# A nanobody against a YafQ family toxin

The site on this target, a type II toxin-antitoxin YafQ family toxin from Actinomycetota, posed a problem of mixed chemistry. Leucines and aromatic rings on its helices and N-terminal strand lay beside lysine and glutamate, so a binder had to cover nonpolar surface without stranding charged groups.

Target sequence: MLLPEYTPAFARDIKKLQKKRVNLEHLKSVTELILENSPDSMEELRRRHRMHTLKGNWAGAKECHVANAGDWLLIWRTSKTHAYFLRTGTHDDLF

Starting nanobody: EVQLVESGGGLVQAGGSLRLFCAASGFTISDYMMAWLRQAPGKRREWVALIQTSGSTAYADSVKDRFTISRDNAKNTVSLQMNSLKPEDTAIYFCARYKDFEIDLWGQGTQVTVSS

Structure prediction before any mutation:
């Protein structure tokens, strides 16, 4: 299991979602899978959340879909010990 | 009113053990991700241990296999069992609650001093 780091950019994205009264339970569940960092949690992220590795400016970062419907993405990177939560929001907000 | 109160700190000899307790009031502790952090003199506050709502745990490399975080839902407490203590473990230890992806509640801290 990994220790979390919630970056300032991620915190700003969370405040935006809160102002829109978005239910954060899906995001909470996905972040818990990332922190767990087990073979089973990674398989769930791949299958249910379409997790993949980003390239270019996001070198080595991962992206997934937070919910089955809608345009809600989560971007993070990991080290051996930590998960760094970078951004969350719509595709247009992040790219 | 919500609060966290740490207890169980003190002076212990190197190689010894100590158990810290964190009592929560005003909220149900099992609904939140909970953590222990520490701050040594002249250093930044650092992670020690984390427990998710699921009960899964993580540890800093420096304390792995020596410290154990646990939760008692009936008593609404989080504890930190600290074994094989070293002088480097000397610090103020803080209990913290995560809400909405940030620490929104800190305890006052409890001092742990490990003599050589």
């Amino acid at each position: 299991m990994l220790l979390p780091e919630y970056t300032p950019a991620f915190a700003r994205d969370i405040k935006k979602l809160q102002k829109k009264r978005v239910n954060l339970e899906h995001l909470k569940s996905v972040t818990e899978l990332i922190l767990e960092n087990s073979p089973d949690s990674m398989e769930e992220l791949r299958r249910r959340h379409r997790m993949h590795t980003l390239k270019g400016n996001w070198a080595g970062a991962k992206e997934c879909h937070v919910a089955n419907a809608g345009d809600w993405l989560l971007i993070w990177r990991t080290s051996k010990t930590h998960a760094y939560f970078l951004r969350t929001g719509t595709h247009d907000d992040l790219f | 009113e919500v609060q966290l109160v740490e207890s169980g700190g003190g002076l212990v000899q190197a190689g010894g053990s100590l158990r810290l307790f964190c009592a929560a009031s005003g909220f149900t502790i099992s609904d939140y991700m909970m953590a222990w952090l520490r701050q040594a003199p002249g250093k930044r506050r650092e992670w020690v241990a984390l427990i998710q709502t699921s009960g899964s745990t993580a540890y800093a490399d420096s304390v792995k296999d020596r410290f154990t975080i646990s939760r008692d839902n009936a008593k609404n407490t989080v504890s930190l069992q600290m074994n094989s203590l070293k002088p480097e473990d000397t610090a103020i230890y803080f209990c913290a609650r995560y809400k909405d992806f940030e620490i929104d509640l800190w305890g006052q801290g409890t001092q742990v001093t490990v003599s050589s």

All structures and outcomes here were computed by prediction, not measured in an assay. Each trial mutated the template, meaning the best design up to that point. Residues were numbered sequentially along each chain, without an antibody numbering scheme.

## CDR3 and CDR1 against the helices

Trial 1 combined D100N and F101L. The binder's Asp100 had hydrogen-bonded to target Gln18, while Phe101 lay among target Tyr6, Phe10, Ile14, Leu27, Lys28 and Thr31. In terms of predicted binding, the pair was a step backward. The variant had no reliable pose, so the lost charge and the lost ring could not be weighed separately.

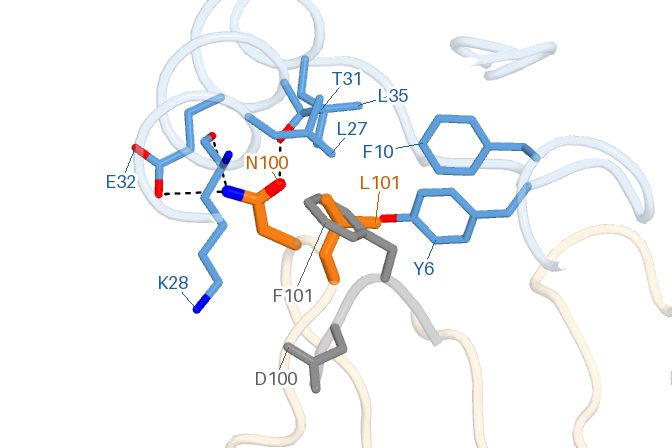
F101L and D100N near target Tyr6, Phe10, Leu27 and Lys28, with old side chains gray, new ones orange and target residues blue. Only one of the repeated predictions is pictured each time, with dashes for its possible hydrogen bonds; some don't hold up in repeat predictions, and the text doesn't count them.

Trial 2 paired A58L with F101M. In CDR2, Ala58 had touched target Met1 and Leu3, away from the pocket holding Phe101. The variant was predicted to bind less strongly, and its placement was uncertain. Flexible methionine may have replaced a flat ring poorly, or leucine may have crowded the target's N-terminus.

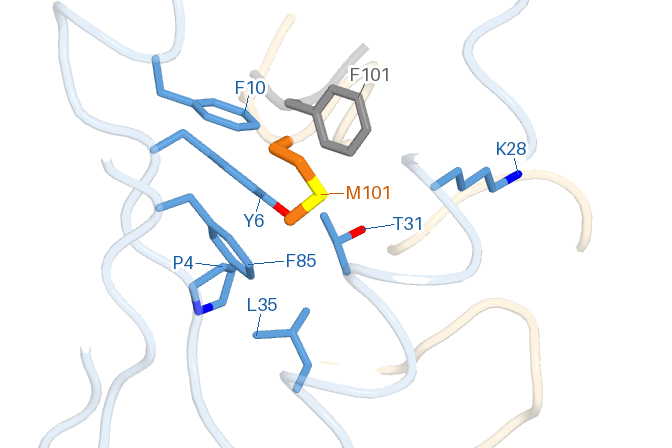
F101M overlaid on the template's pose, near target Tyr6, Phe10, Lys28 and Thr31.

Trial 3 introduced T57W, at a residue that only grazed target Met1, and F101Q, in the same pocket. The modelled interaction was disfavoured, and no dependable pose emerged. An amide would be expected to suit those largely nonpolar walls badly, although the bulky tryptophan could also have contributed.

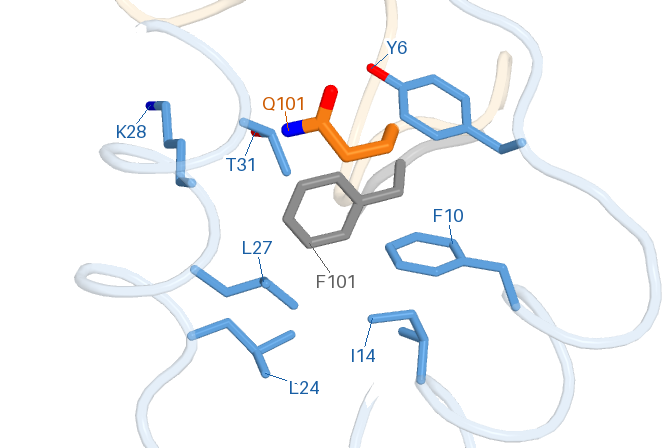
F101Q overlaid on the template's pose, among target Tyr6, Phe10, Ile14 and Leu27.

Trial 4 made M33I alone, where the CDR1 methionine had rested against target Leu35. This was a predicted loss for binding, with no trustworthy pose to inspect. Both residues are hydrophobic, so methionine's reach and unbranched shape may have been what mattered.

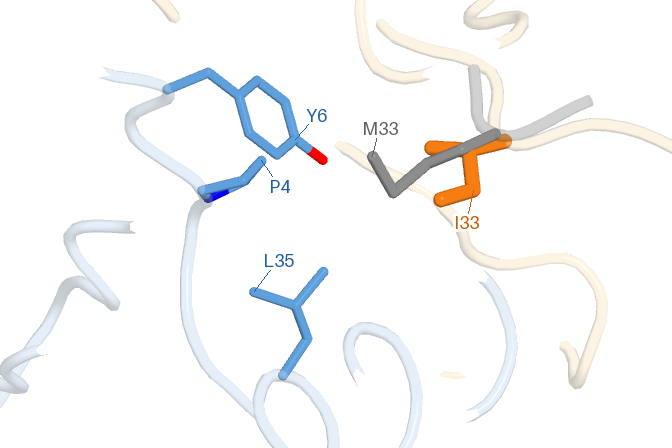
M33I beside target Pro4, Tyr6 and Leu35.

Trial 5 tested F101S alone, removing the ring that lay between target Tyr6, Phe10 and their neighbours. The predicted effect on binding was negative, and the binder again could not be placed with confidence. This isolated position 101 and suggested that the pocket needed filling, which a small polar serine could not do. The starting design remained the template.

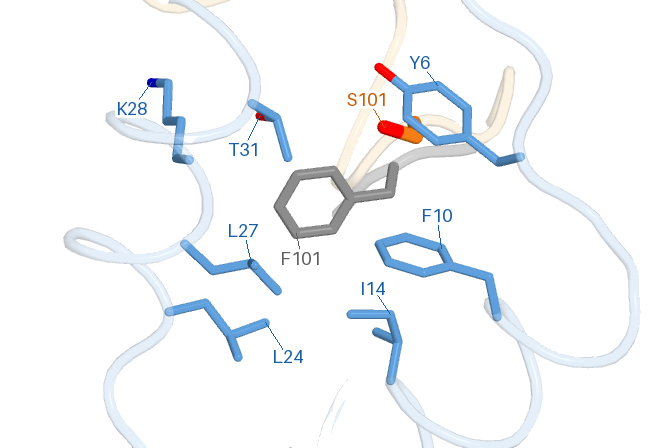
F101S overlaid on the template's pose, among target Tyr6, Phe10, Ile14 and Leu27.

## CDR2 beside the acidic patch

Trial 6 made Q52N. The binder's Gln52 had packed against target Met1, Glu32 and Leu35 and hydrogen-bonded to the Glu32 backbone. In terms of predicted binding, this was a large improvement, and it became the template. Asn52 touched only Met1, binder Thr53 gained packing on target Glu32, and binder Trp47 lost contact with target Pro4. The contacts alone did not explain such a gain, though the shorter side chain may have let the loop settle more comfortably.

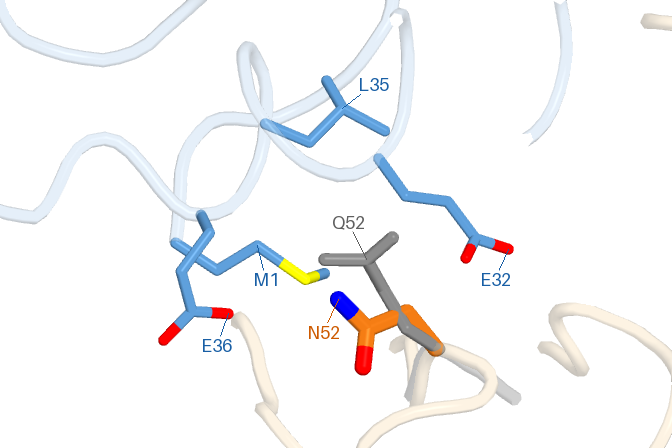
Q52N near target Met1, Glu32, Leu35 and Glu36.

Trial 7 made T53N, replacing a threonine that hydrogen-bonded to and packed on target Glu32. The variant was predicted to bind about as strongly, and was not kept. Asn53 had no steady contact, and the hydrogen bonds from binder Asp31 to target Lys28 and binder Asp100 to target Gln18 disappeared. Framework Trp47 regained target Pro4 and hydrogen-bonded to its backbone and to target Glu5, which perhaps compensated.

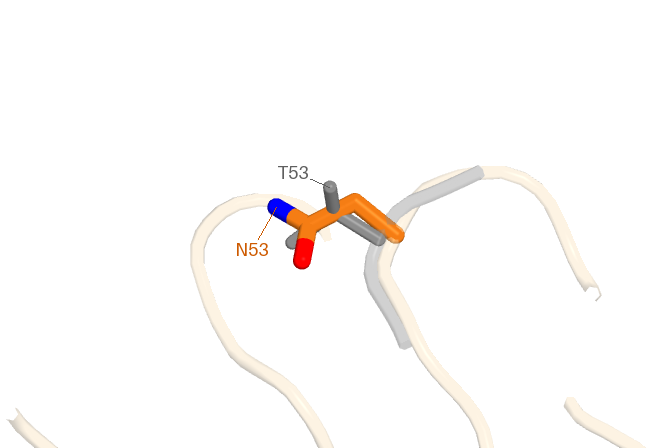
T53N with the old binder overlaid on the new pose and no target residue close enough to draw.

Trial 8 combined N52I and E102H. Asn52 had touched target Met1, while Glu102 in CDR3 had no steady partner. The modelled interaction was favoured, and both mutations entered the template. Ile52 packed on target Met1 and Glu32, and His102 remained unengaged. Target Glu32 also gained packing from binder Met33 and a hydrogen bond from the Thr53 backbone, while binder Ser56 lost contact with target Met1. Isoleucine plausibly suited the nonpolar stem of the glutamate, but removing a negative charge at 102 might also have helped.

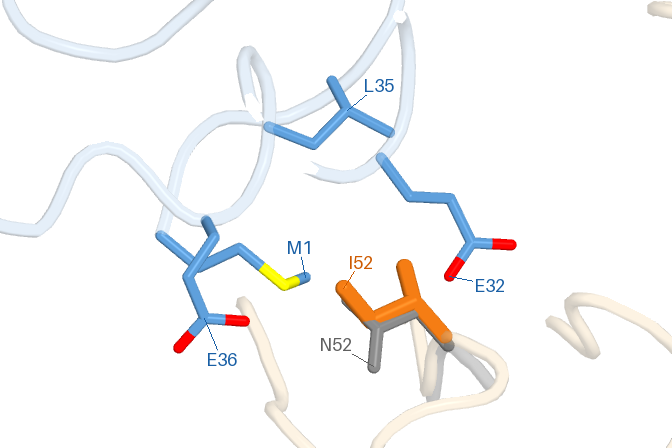
N52I near target Met1, Glu32, Leu35 and Glu36.

## The target's N-terminus

Trial 9 introduced S56Y and A58Y. Ser56 had hydrogen-bonded to target Glu36, and Ala58 had lain against target Met1 and Leu3. The pair was a predicted loss for binding. Yet Tyr56 kept the hydrogen bond and added packing on Glu36, while Tyr58 kept alanine's partners, reached target Leu2 and hydrogen-bonded to the backbone of target Thr81. The added contacts did not account for the result, although fitting two large rings may have carried a cost.

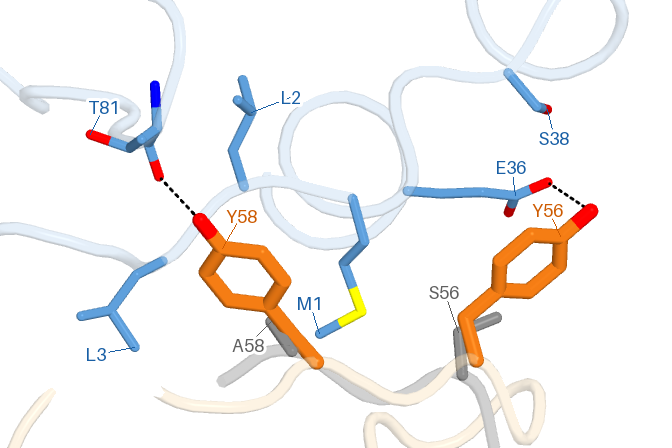
A58Y and S56Y near target Met1, Leu2, Leu3, Glu36 and Thr81.

Trial 10 made L50Y, where leucine had packed on target Met1, Leu3 and Pro4. The predicted effect on binding was negative. Tyr50 retained those partners and added packing and a hydrogen bond to the backbone of target Leu2, and binder Ser56 regained target Met1. However, binder Met33 left target Glu32 and Leu35 for Pro4, suggesting that the ring had displaced a useful neighbour.

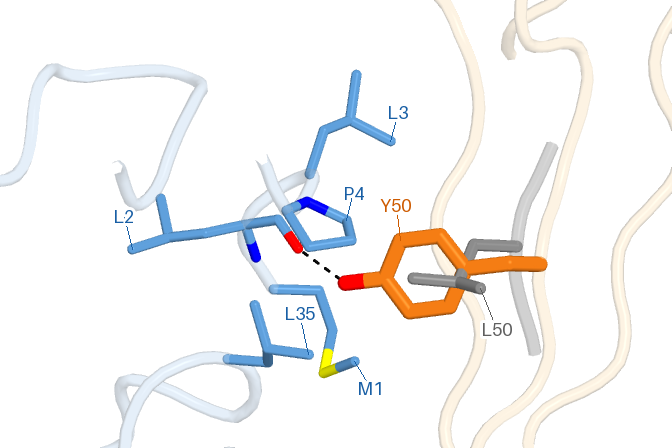
L50Y near target Met1, Leu2, Leu3, Pro4 and Leu35.

Trial 11 paired I29L with A58G. Ile29 in CDR1 had no steady target contact, and Ala58 still touched target Met1 and Leu3. In terms of predicted binding, the pair was an improvement, and both were carried forward. Leu29 stayed off the interface, and Gly58 only brushed alanine's former partners. No new contact explained the gain, which might have reflected more room at 58 or a subtle adjustment of CDR1.

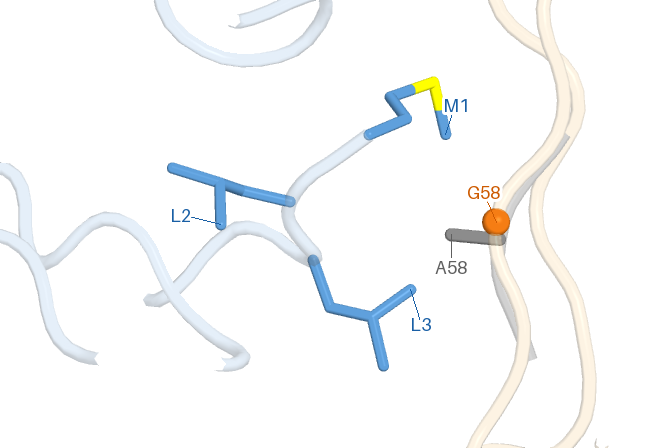
A58G beside target Met1, Leu2 and Leu3.

Trial 12 made Y59F at a residue in marginal contact with target Leu3. The variant was predicted to bind about as strongly, and the template stood. Phe59 had no steady contact, so the hydroxyl had probably contributed little at this edge.

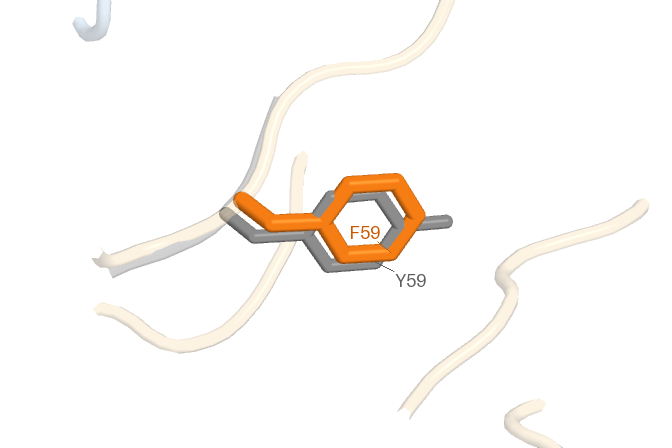
Y59F, with no target residue close enough to draw.

## Around Glu32 and the aromatic pocket

Trial 13 combined I52F and F101Y. Ile52 had packed on target Met1 and Glu32, and Phe101 occupied its pocket, which by then included target Leu24. The modelled interaction was strongly disfavoured, and no reliable pose was found. A buried hydroxyl at 101 or excess bulk at 52 could have been responsible.

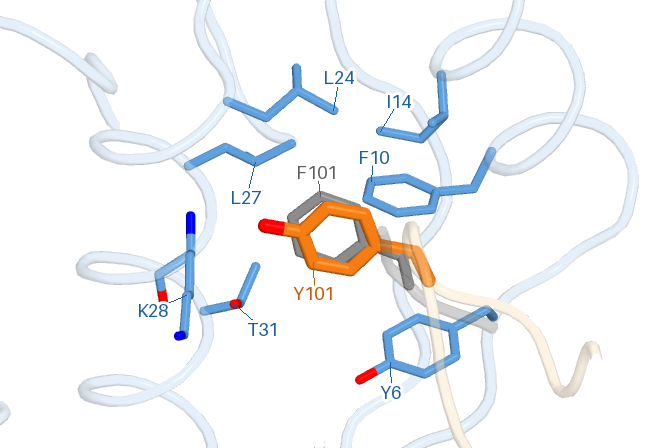
F101Y among target Tyr6, Phe10, Ile14, Leu24 and Leu27.

Trial 14 paired I52Q with H102L, changing the isoleucine against target Met1 and Glu32 and a histidine with no steady partner. This was a large predicted loss for binding. The pose shifted, putting Gln52 on target Leu3 and Leu102 on target Ala11, Ile14 and Lys15. Binder Met33 exchanged target Glu32 and Leu35 for Pro4, and target Lys28 traded its hydrogen bond to binder Asp31 for a salt bridge with Asp100. Glutamine had also fared worse than asparagine at 52, but the new hydrophobic contacts at 102 could equally have drawn the binder out of position.

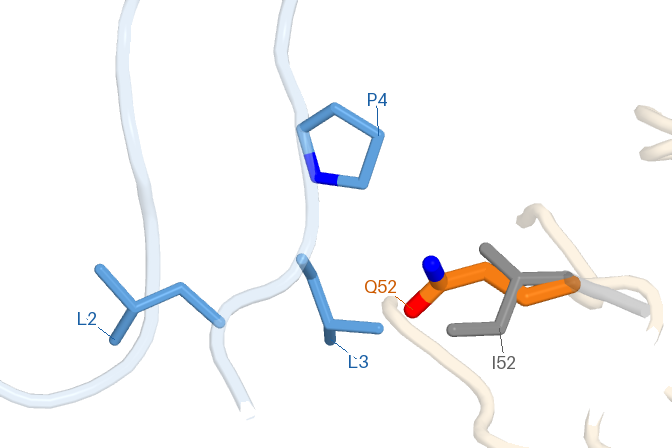
I52Q near target Leu2, Leu3 and Pro4, with the old binder overlaid on the new pose.

Trial 15 combined I52F with Y98F. Ile52 had contacted target Met1 and Glu32, and Tyr98 had packed on target Tyr6. The predicted effect on binding was strongly negative. Phe98 kept Tyr6, while Phe52 touched Met1 and target Leu35. Binder Met33 lost both Glu32 and Leu35, and the Thr53 backbone lost its bond to Glu32. Crowding by the ring at 52 was a plausible cause, though the missing hydroxyl at 98 was not tested separately.

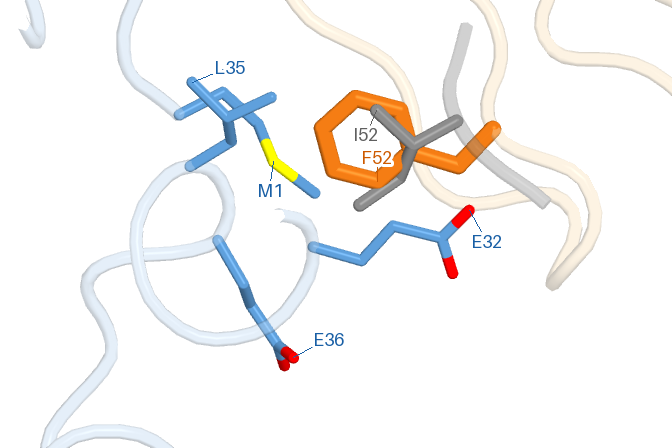
I52F near target Met1, Glu32, Leu35 and Glu36.

Trial 16 introduced I52L and S54L. Beside Ile52's contacts with target Met1 and Glu32, Ser54 had hydrogen-bonded to target Glu36. In terms of predicted binding, the pair was neither a gain nor a loss, and it was not adopted. Leu52 extended its packing to target Leu35 and Glu36, whereas Leu54 only skimmed Glu32. Binder Thr53 stopped packing on Glu32, and binder Asp100 on target Leu24. Broader packing at 52 may have offset these losses.

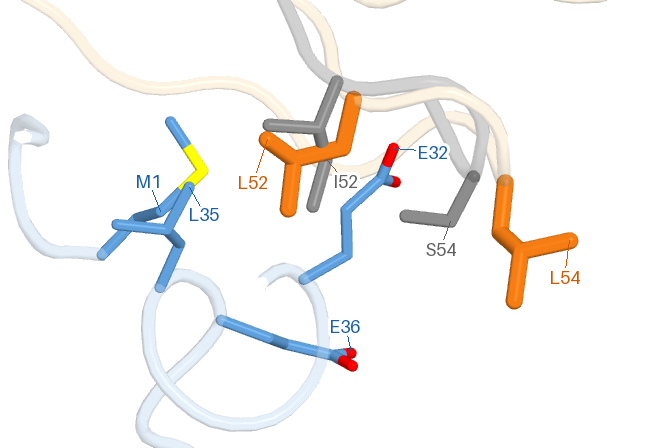
I52L and S54L near target Met1, Glu32, Leu35 and Glu36.

Trial 17 paired M33H with T53K. Met33 had packed on target Glu32 and Leu35, and Thr53 had held Glu32 through packing and through side-chain and backbone hydrogen bonds. The variant was predicted to bind much less strongly. His33 kept only Glu32, with which Lys53 formed a salt bridge, and binder Ile52 lost that glutamate. Binder Asp100 left target Gln18 for a salt bridge with target Lys28, which lost its bond to binder Asp31. The new charge pairs apparently did not repay the disrupted packing and hydrogen bonds.

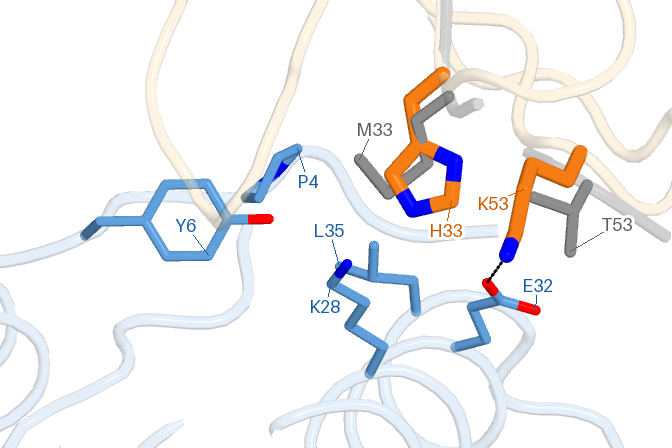
M33H and T53K near target Lys28, Glu32 and Leu35.

## The interface as a whole

The best design came from trial 11 and differed from the start by I29L, Q52I, A58G and E102H. It was predicted to bind far better than the starting nanobody, with a confidently modelled interface.

Final nanobody: EVQLVESGGGLVQAGGSLRLFCAASGFTLSDYMMAWLRQAPGKRREWVALIITSGSTGYADSVKDRFTISRDNAKNTVSLQMNSLKPEDTAIYFCARYKDFHIDLWGQGTQVTVSS

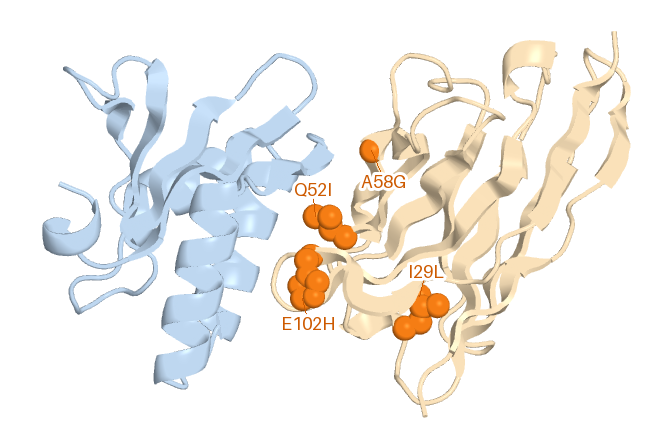
The final complex, with the target pale blue, the binder pale orange and side chains that differ from the start shown as orange spheres.

The predictions favoured phenylalanine at binder position 101, filling the pocket around target Tyr6, Phe10, Ile14 and Leu27, with Tyr98 also against Tyr6. Every variant that replaced Phe101 fared worse, although only serine was tested alone. They also favoured flexible, hydrophobic Met33 against target Glu32 and Leu35, and Leu50 alongside Trp47 on the N-terminal strand.

Position 52 did best with a compact side chain, asparagine or isoleucine, and leucine appeared to be tolerated. Glutamine and phenylalanine there were associated with weaker predicted binding, while the better designs kept position 58 small. Around these residues, Thr53, Ser54 and Ser56 offered small hydrogen-bond donors to target Glu32 and Glu36, Asp100 met target Gln18, and the Asp31 backbone met target Lys28, although some of these bonds could be traded without a predicted loss.

The changes to avoid were added aromatic bulk in CDR2 and anything that pulled Met33 off target Leu35. Extra contacts and salt bridges were no guarantee of stronger predicted binding, especially when they disturbed the packing already in place.